The target is a RanBP2-type domain-containing protein from Oleiagrimonas.

Target sequence: MTREPEIYCPACQWHPRGDSRWICARSKGGCGTRWNTFWTGGCCPGCGHHWETTQCLVCKKVSPHVDWYHFPPEEEAQREKAREVTA

Starting nanobody, with each chain numbered sequentially: QVQLQESGGGLVQPGGSLRLSCAASGSSSYTISAGWYRQTPGNQRELVATIMYDGMTYYADSLKGRFTISRENAENTVYLQMNSLKPEDTAIYYCKYTDLDSIYRMYHYWGQGTQVTVSS

The two are predicted to dock like this:
Amino acid sequence: MTREPEIYCPACQWHPRGDSRWICARSKGGCGTRWNTFWTGGCCPGCGHHWETTQCLVCKKVSPHVDWYHFPPEEEAQREKAREVTA
Amino acid sequence: QVQLQESGGGLVQPGGSLRLSCAASGSSSYTISAGWYRQTPGNQRELVATIMYDGMTYYADSLKGRFTISRENAENTVYLQMNSLKPEDTAIYYCKYTDLDSIYRMYHYWGQGTQVTVSS
Repeated sequence: MTREPEIYCPACQWHPRGDSRWICARSKGGCGTRWNTFWTGGCCPGCGHHWETTQCLVCKKVSPHVDWYHFPPEEEAQREKAREVTA
Repeated sequence: QVQLQESGGGLVQPGGSLRLSCAASGSSSYTISAGWYRQTPGNQRELVATIMYDGMTYYADSLKGRFTISRENAENTVYLQMNSLKPEDTAIYYCKYTDLDSIYRMYHYWGQGTQVTVSS
């Protein structure tokens, strides 16, 4: 059994569109490829770099990529507890 | 640990068709997306097609509607139907699964690659 997550910015709740694009930033060791980071879970399709953070295209805040995925409330409470215990 | 089993590659004449499949087993995580990439010698890997958890699909513009990605939920298998094949489609094709577990750790699984050769 799995529930579908919802994808949105953890800071401002902006929901990415299908035509949203992020850049594999050359200044941070990337290759310049532009893609929707959620197609690949943050993995650049050009060079294979795994981006662990994602900048919101609206509010510009940088957050852990995994924080953009939001499961139903019961699972969100479990997620917060797991992070406190394993961190 | 996820294991990916790719099949369907081979040699085909221009204008022909192939259907690639990639079955995932051993996963206890949620699959966010699955897709296909291809690579030729001396070039970067190129995204071909991806299918998201909600059924949305995305394709590289260079394919011009010749390829179709689909997913069989019961067997956790993703397919790439390739029609009207051209010599420039010759490449190693890799499937990729992106999974997220219950404590929000993300995993990237790659297939070993299957050769597709289009030549007369």

Every structure and every effect on binding described here is computed rather than measured.

## Trial 1: M106L

Our model estimates that M106L leaves binding essentially unchanged. The binder's Met106, in CDR3, lies against target Gly41, His65, Val66 and Tyr69. The shorter leucine keeps Gly41 and Val66, which appears sufficient in this setting. The starting design remains the baseline.

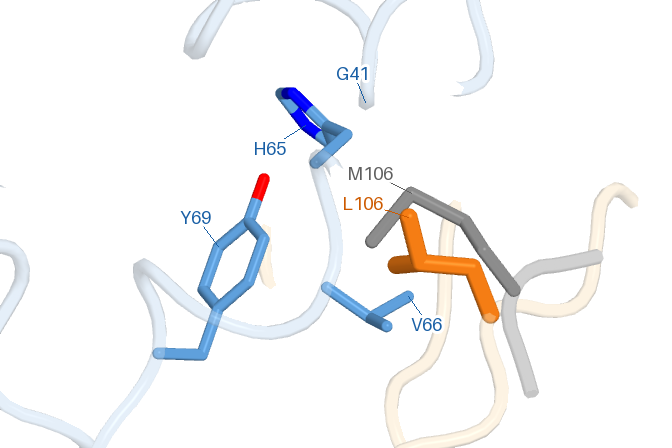
M106L beside target Gly41, His65, Val66 and Tyr69, with the old side chain gray, the new one orange and target residues blue. In every panel, a dashed line is a polar contact in that particular model; a bond that most other predictions lack is treated as absent in the text.

## Trial 2: D54T + Y58V

D54T + Y58V makes predicted binding stronger. In CDR2, position 54 only grazes target Glu4 before and after, while valine preserves the tyrosine's contact with target Trp39. The binder's Met56 also reaches Trp39, and its Leu47 gains a backbone hydrogen bond with target Pro45. Removing a negative charge near Glu4 may help, but neither mutation is tested alone. Both enter the baseline.

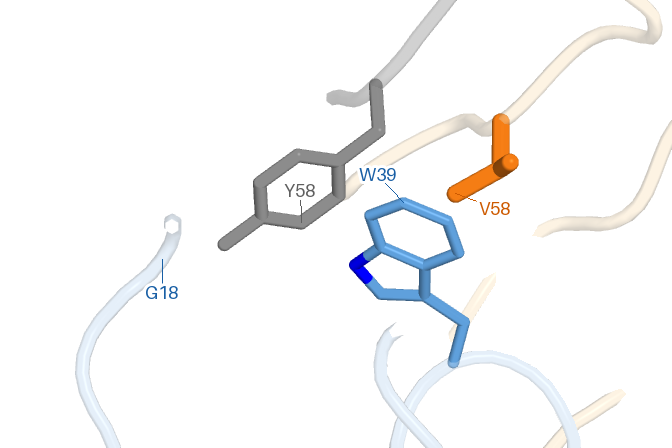
Y58V with target Gly18 and Trp39.

## Trial 3: M52I + M106L

The M52I + M106L variant looks like a much worse binder than the baseline in the model. In CDR2, Ile52 keeps target Trp39 but loses Phe38, and Leu106 retains only target Val66. Shortening both methionines may remove too much nonpolar contact at once. Neither mutation is kept.

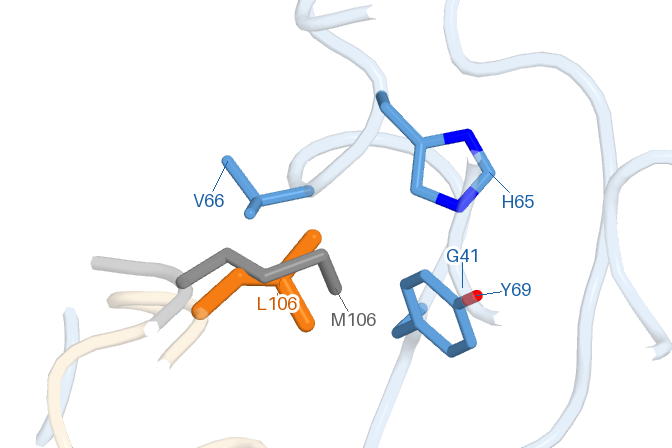
M106L with target Gly41, His65, Val66 and Tyr69.

## Trial 4: Y30R

With Y30R, the predicted verdict is weaker binding. The binder's Tyr30, in CDR1, rests on target Glu4, Pro5 and Phe71. Arginine keeps Phe71 and hydrogen-bonds to the backbone of target Arg3, but gives up the other contacts and brings two positive charges together. Repulsion and lost ring packing probably outweigh the new bond, and tyrosine stays.

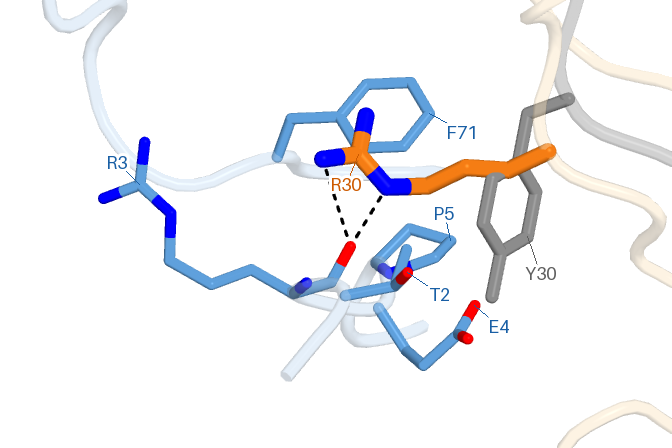
Y30R among target Thr2, Arg3, Glu4, Pro5 and Phe71.

## Trial 5: H108Y

Our model estimates that H108Y diminishes binding. Like the CDR3 histidine it replaces, tyrosine touches target His50, and it adds contact with Cys43 and a hydrogen bond to the Gly41 backbone. However, the binder's Met106 loses target His65, so the larger ring may disturb neighboring packing. The baseline keeps His108.

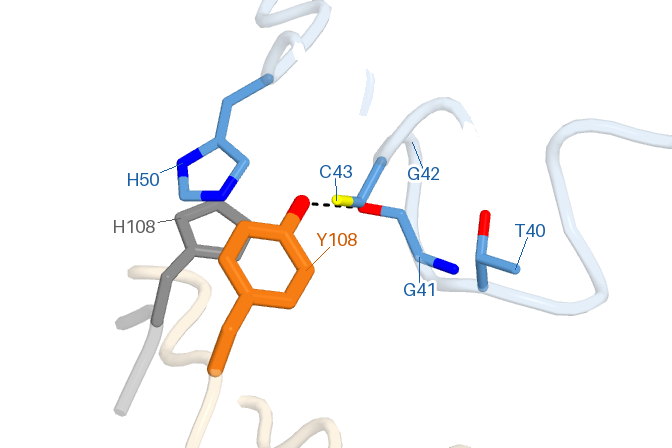
H108Y near target Thr40, Gly41, Gly42, Cys43 and His50.

## Trial 6: S33M

S33M makes predicted binding far weaker. The binder's Ser33, in CDR1, hydrogen-bonds to the backbone of target Trp39 and sits against Thr40. With methionine, the model cannot place the binder reliably, suggesting that a long side chain does not fit so near the target backbone. Serine stays.

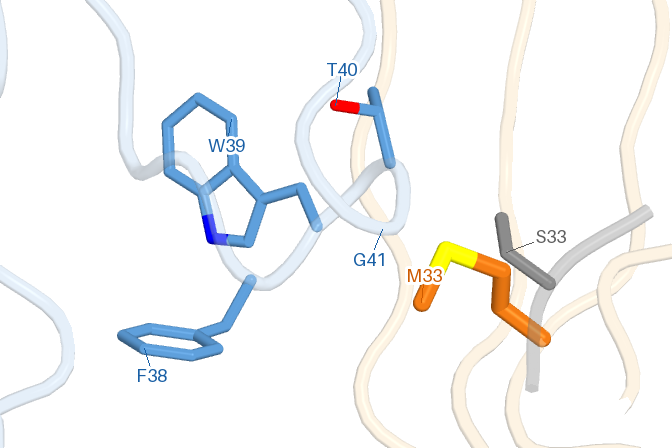
S33M beside target Phe38, Trp39, Thr40 and Gly41.

## Trial 7: M52F

The M52F variant is predicted to bind much less well than the baseline. Phenylalanine keeps the methionine's contacts with target Phe38 and Trp39 and adds Ile7. These contacts do not explain the drop, though a rigid ring may fit poorly where a flexible chain can adapt. Met52 is retained.

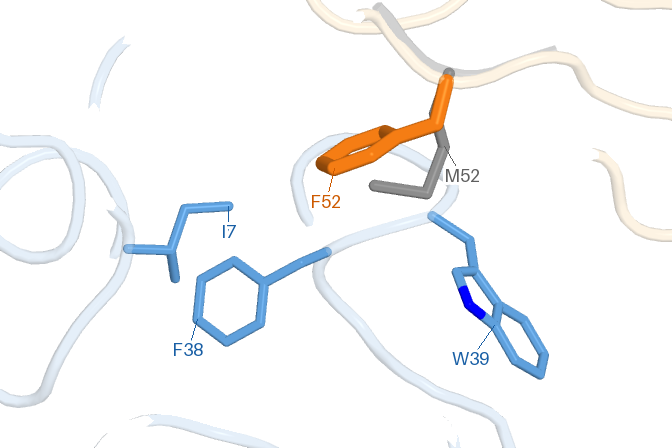
M52F with target Ile7, Phe38 and Trp39.

## Trial 8: Y53F

For Y53F, the computed verdict is improved binding. This CDR2 ring still lies against target Glu4, Pro5 and Ile7, although removing the hydroxyl costs a hydrogen bond to the Pro5 backbone. The binder's framework gains a backbone hydrogen bond from Arg45 to target Cys47 and a contact from Trp110 to target Cys43. Nonpolar packing seems to matter more here than the hydroxyl, and Y53F joins the baseline.

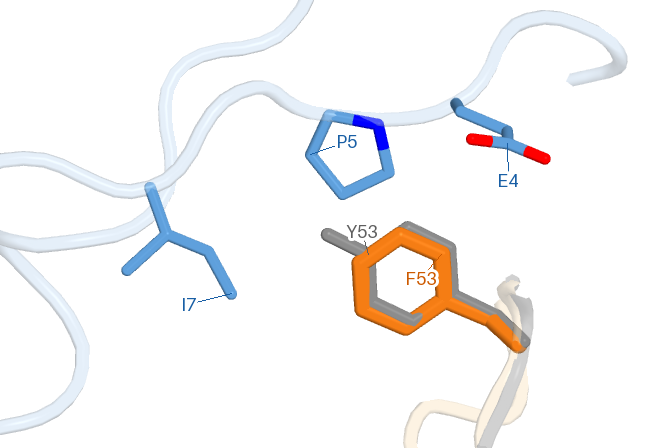
Y53F against target Glu4, Pro5 and Ile7.

## Trial 9: M56I + L100W

Our model estimates that M56I + L100W sharply reduces binding. Position 56 still touches target Trp39. In CDR3, tryptophan keeps the leucine's contacts with target Val66 and Phe71 but loses Tyr69, and the binder's Ser33 loses its hold on target Trp39 and Thr40. The bulky ring may shift the binder, though its effect is not isolated. The pair is dropped.

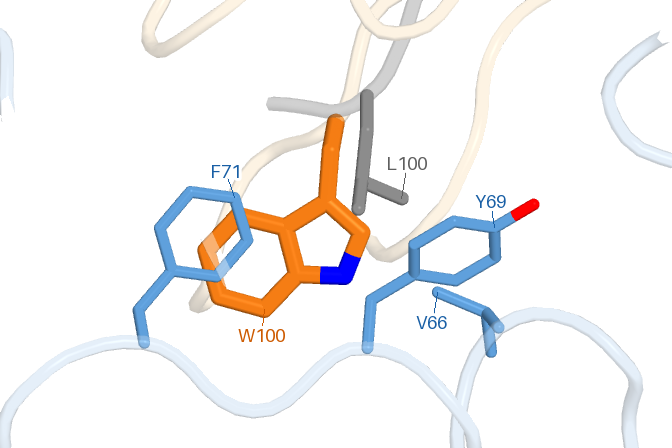
L100W with target Val66, Tyr69 and Phe71.

## Trial 10: V58K + Y104I

V58K + Y104I weakens predicted binding. Lysine maintains contact with target Trp39. The binder's Tyr104, in CDR3, lies against target Tyr69 and Phe71 and hydrogen-bonds to the Phe71 backbone, whereas isoleucine touches only Arg83. Losing this aromatic anchor is a plausible cause, but the lysine may contribute. The baseline stands.

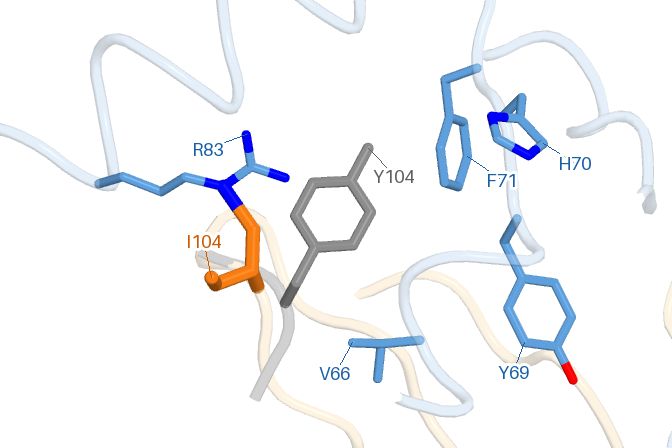
Y104I with target Val66, Tyr69, His70, Phe71 and Arg83.

## Trial 11: M52I

In the model, the M52I variant looks neither better nor worse than the baseline. Isoleucine again keeps target Trp39 and loses Phe38, so that contact appears dispensable. The large drop in trial 3 may therefore reflect the pairing with M106L, although the baseline has since changed. Methionine stays.

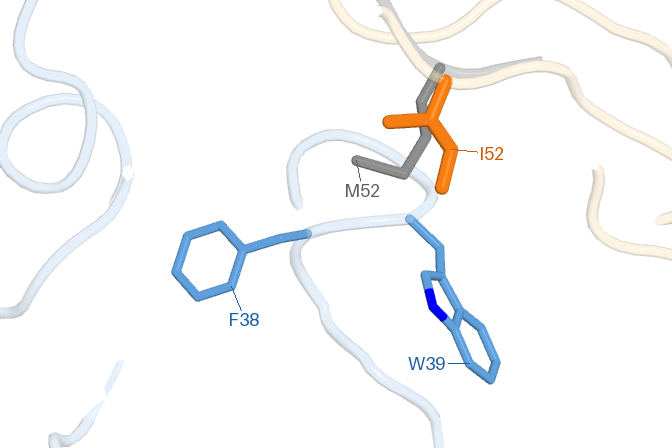
M52I beside target Phe38 and Trp39.

## Trial 12: S33G + M106L

The predicted verdict on S33G + M106L is much weaker binding, and no reliable complex emerges. Glycine removes the side chain that meets target Trp39 and Thr40, and makes the loop more flexible. Because M106L alone was tolerated in the starting design, suspicion falls on glycine or the combination. Neither is kept.

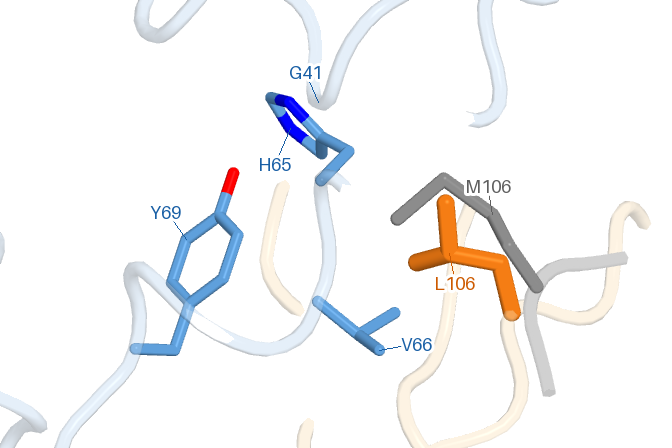
M106L near target Gly41, His65, Val66 and Tyr69.

## Trial 13: T54K

Our model estimates that T54K lowers binding strength. Threonine only brushes target Glu4, and lysine, despite its opposite charge, merely brushes Glu4 and Pro5. Among other shifts, the binder's Arg45 loses its backbone bond to target Cys47, and its Thr98 loses target Gly41. A nearby charge seems to offer little without a close pairing. Thr54 remains.

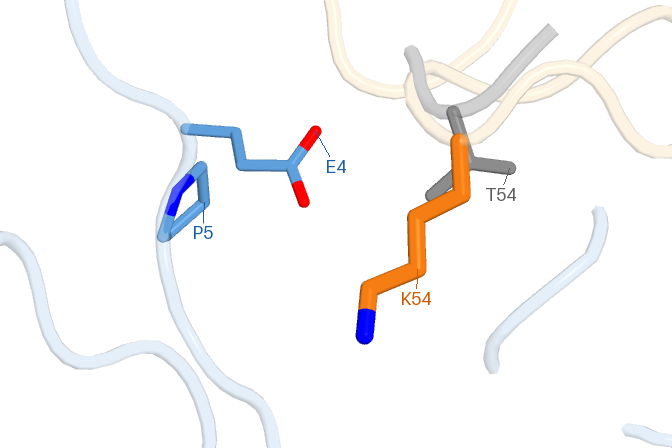
T54K near target Glu4 and Pro5.

## Trial 14: M56L + L100I

M56L + L100I strengthens predicted binding. Leucine at 56 has less contact with target Trp39 than methionine does, while isoleucine at 100 keeps target Val66, Tyr69 and Phe71. Its branched shape may suit that nonpolar patch, but the contacts neither explain the gain nor separate the mutations. Both enter the baseline.

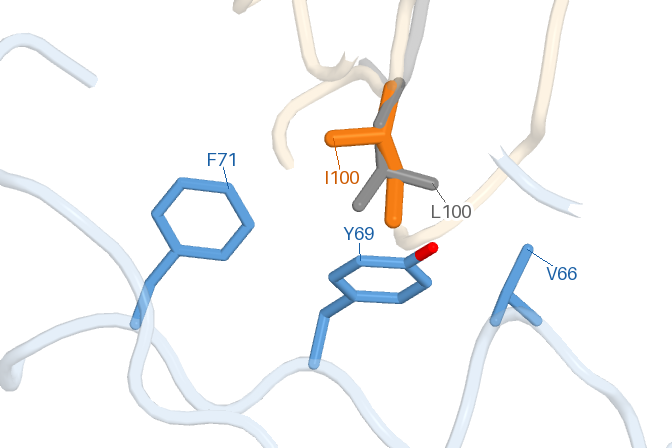
L100I against target Val66, Tyr69 and Phe71.

## Trial 15: S33D + T98A

The S33D + T98A variant is expected to bind about as well as the baseline. Aspartate touches target Trp39 and Thr40 without the serine's hydrogen bond, and alanine, in CDR3, loses the threonine's bond to the Thr40 backbone. The binder's His108 gains a bond to the target Gly41 backbone, perhaps compensating. Compact size may matter more at 33 than one particular bond. The baseline is unchanged.

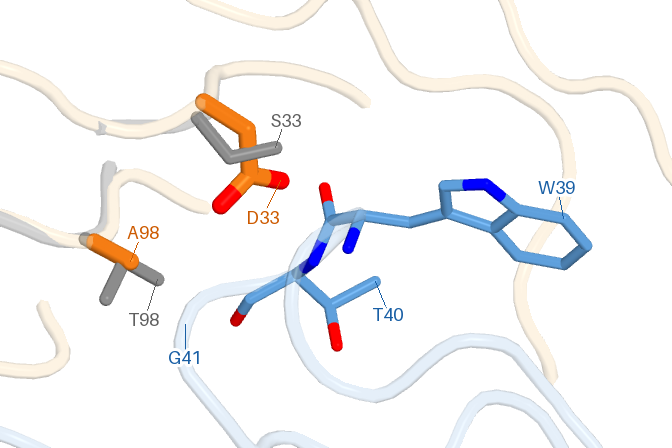
S33D + T98A with target Trp39, Thr40 and Gly41.

## Trial 16: M52I + T57E

For M52I + T57E, the computed verdict is steady binding. Isoleucine once more keeps only target Trp39. Neither threonine nor glutamate at CDR2 position 57 makes lasting contact with the target, which probably explains why the charge is tolerated. Neither mutation is adopted.

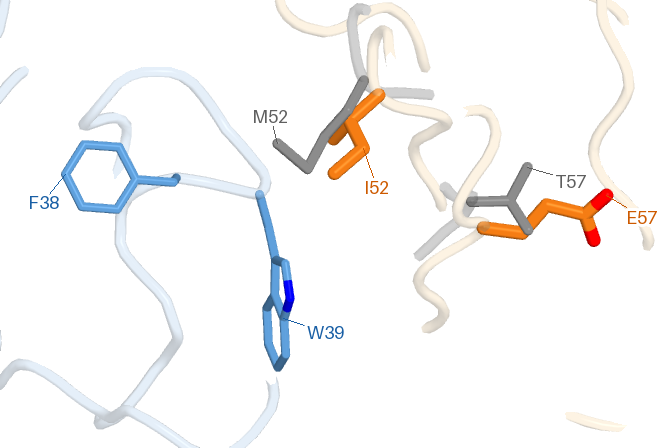
M52I + T57E with target Phe38 and Trp39.

## Trial 17: I32Y + D101V

Our model estimates that I32Y + D101V greatly diminishes binding, leaving the binder's position uncertain. In the baseline, Ile32 of CDR1 rests on target Tyr69, while Asp101 of CDR3 only grazes target Met1. Tyrosine may crowd the interface, or valine may alter the loop. Both are discarded.

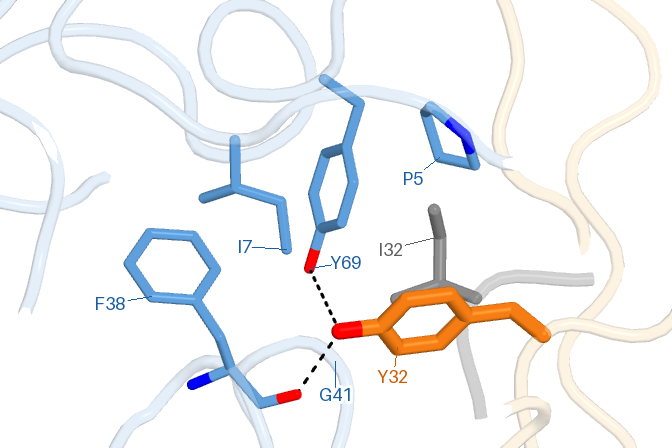
I32Y among target Pro5, Ile7, Phe38, Gly41 and Tyr69.

## Trial 18: M52W + S102V

M52W + S102V makes predicted binding much weaker. Tryptophan keeps target Phe38 and Trp39, adds Ile7 and hydrogen-bonds to the Phe38 backbone, while CDR3 position 102 remains peripheral. The binder's Tyr104 loses target Val66 and its bond to the Tyr69 backbone. The result echoes M52F, suggesting that large rings fit poorly at 52, though valine may share the blame. The baseline holds.

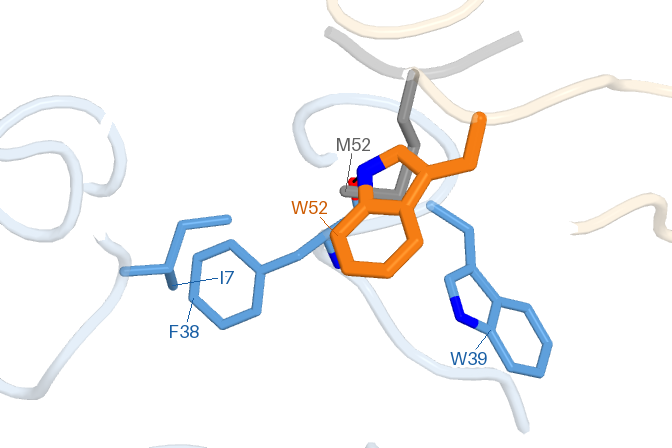
M52W with target Ile7, Phe38 and Trp39.

## Trial 19: Y30N + I100W

The Y30N + I100W variant looks like a far poorer binder than the baseline, and the model finds no dependable arrangement. Asparagine removes the ring that meets target Met1, Glu4, Pro5 and Phe71, while tryptophan adds bulk beside Val66, Tyr69 and Phe71. Earlier trials make either a plausible cause, and neither is kept.

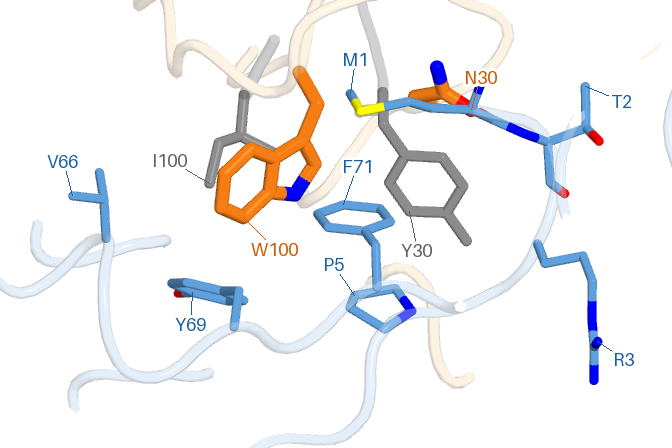
Y30N + I100W, overlaid on the baseline complex, with target Met1, Arg3, Pro5, Val66, Tyr69 and Phe71.

## The resulting design

The best design carries Y53F + D54T + M56L + Y58V + L100I and is predicted to bind far better than the starting nanobody.

Final sequence: QVQLQESGGGLVQPGGSLRLSCAASGSSSYTISAGWYRQTPGNQRELVATIMFTGLTVYADSLKGRFTISRENAENTVYLQMNSLKPEDTAIYYCKYTDIDSIYRMYHYWGQGTQVTVSS

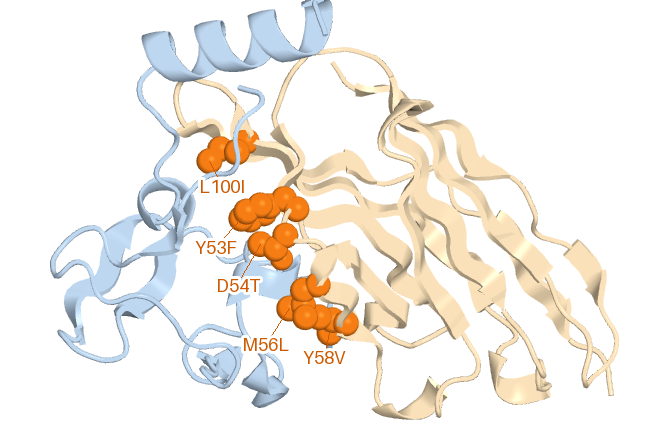
The final complex, with the target pale blue, the binder pale orange and side chains that differ from the start as orange spheres.

## What the target favors

The predictions favor close-fitting, largely nonpolar side chains. Binder Tyr30 and Phe53 cover the target's Glu4 and Pro5, while Met52 and Val58 meet its Trp39, with isoleucine also tolerated at 52. The target patch of Val66, Tyr69 and Phe71 is well served by binder Ile100 and Tyr104, supported by Ile32 and Met106. Binder position 33 suits a compact polar residue beside target Trp39 and Thr40, and histidine is preferred to tyrosine at 108. Framework residues Arg45 and Leu47 add backbone hydrogen bonds to target Cys47 and Pro45.

On the binder, the predictions disfavor large rings at 52, methionine at 33, arginine at 30 and lysine at 54. Evidence from paired mutations also cautions against tryptophan at 100, glycine at 33, losing the ring at 104 and shortening both Met52 and Met106. An added contact or hydrogen bond appears to be worth little unless the surrounding fit is preserved.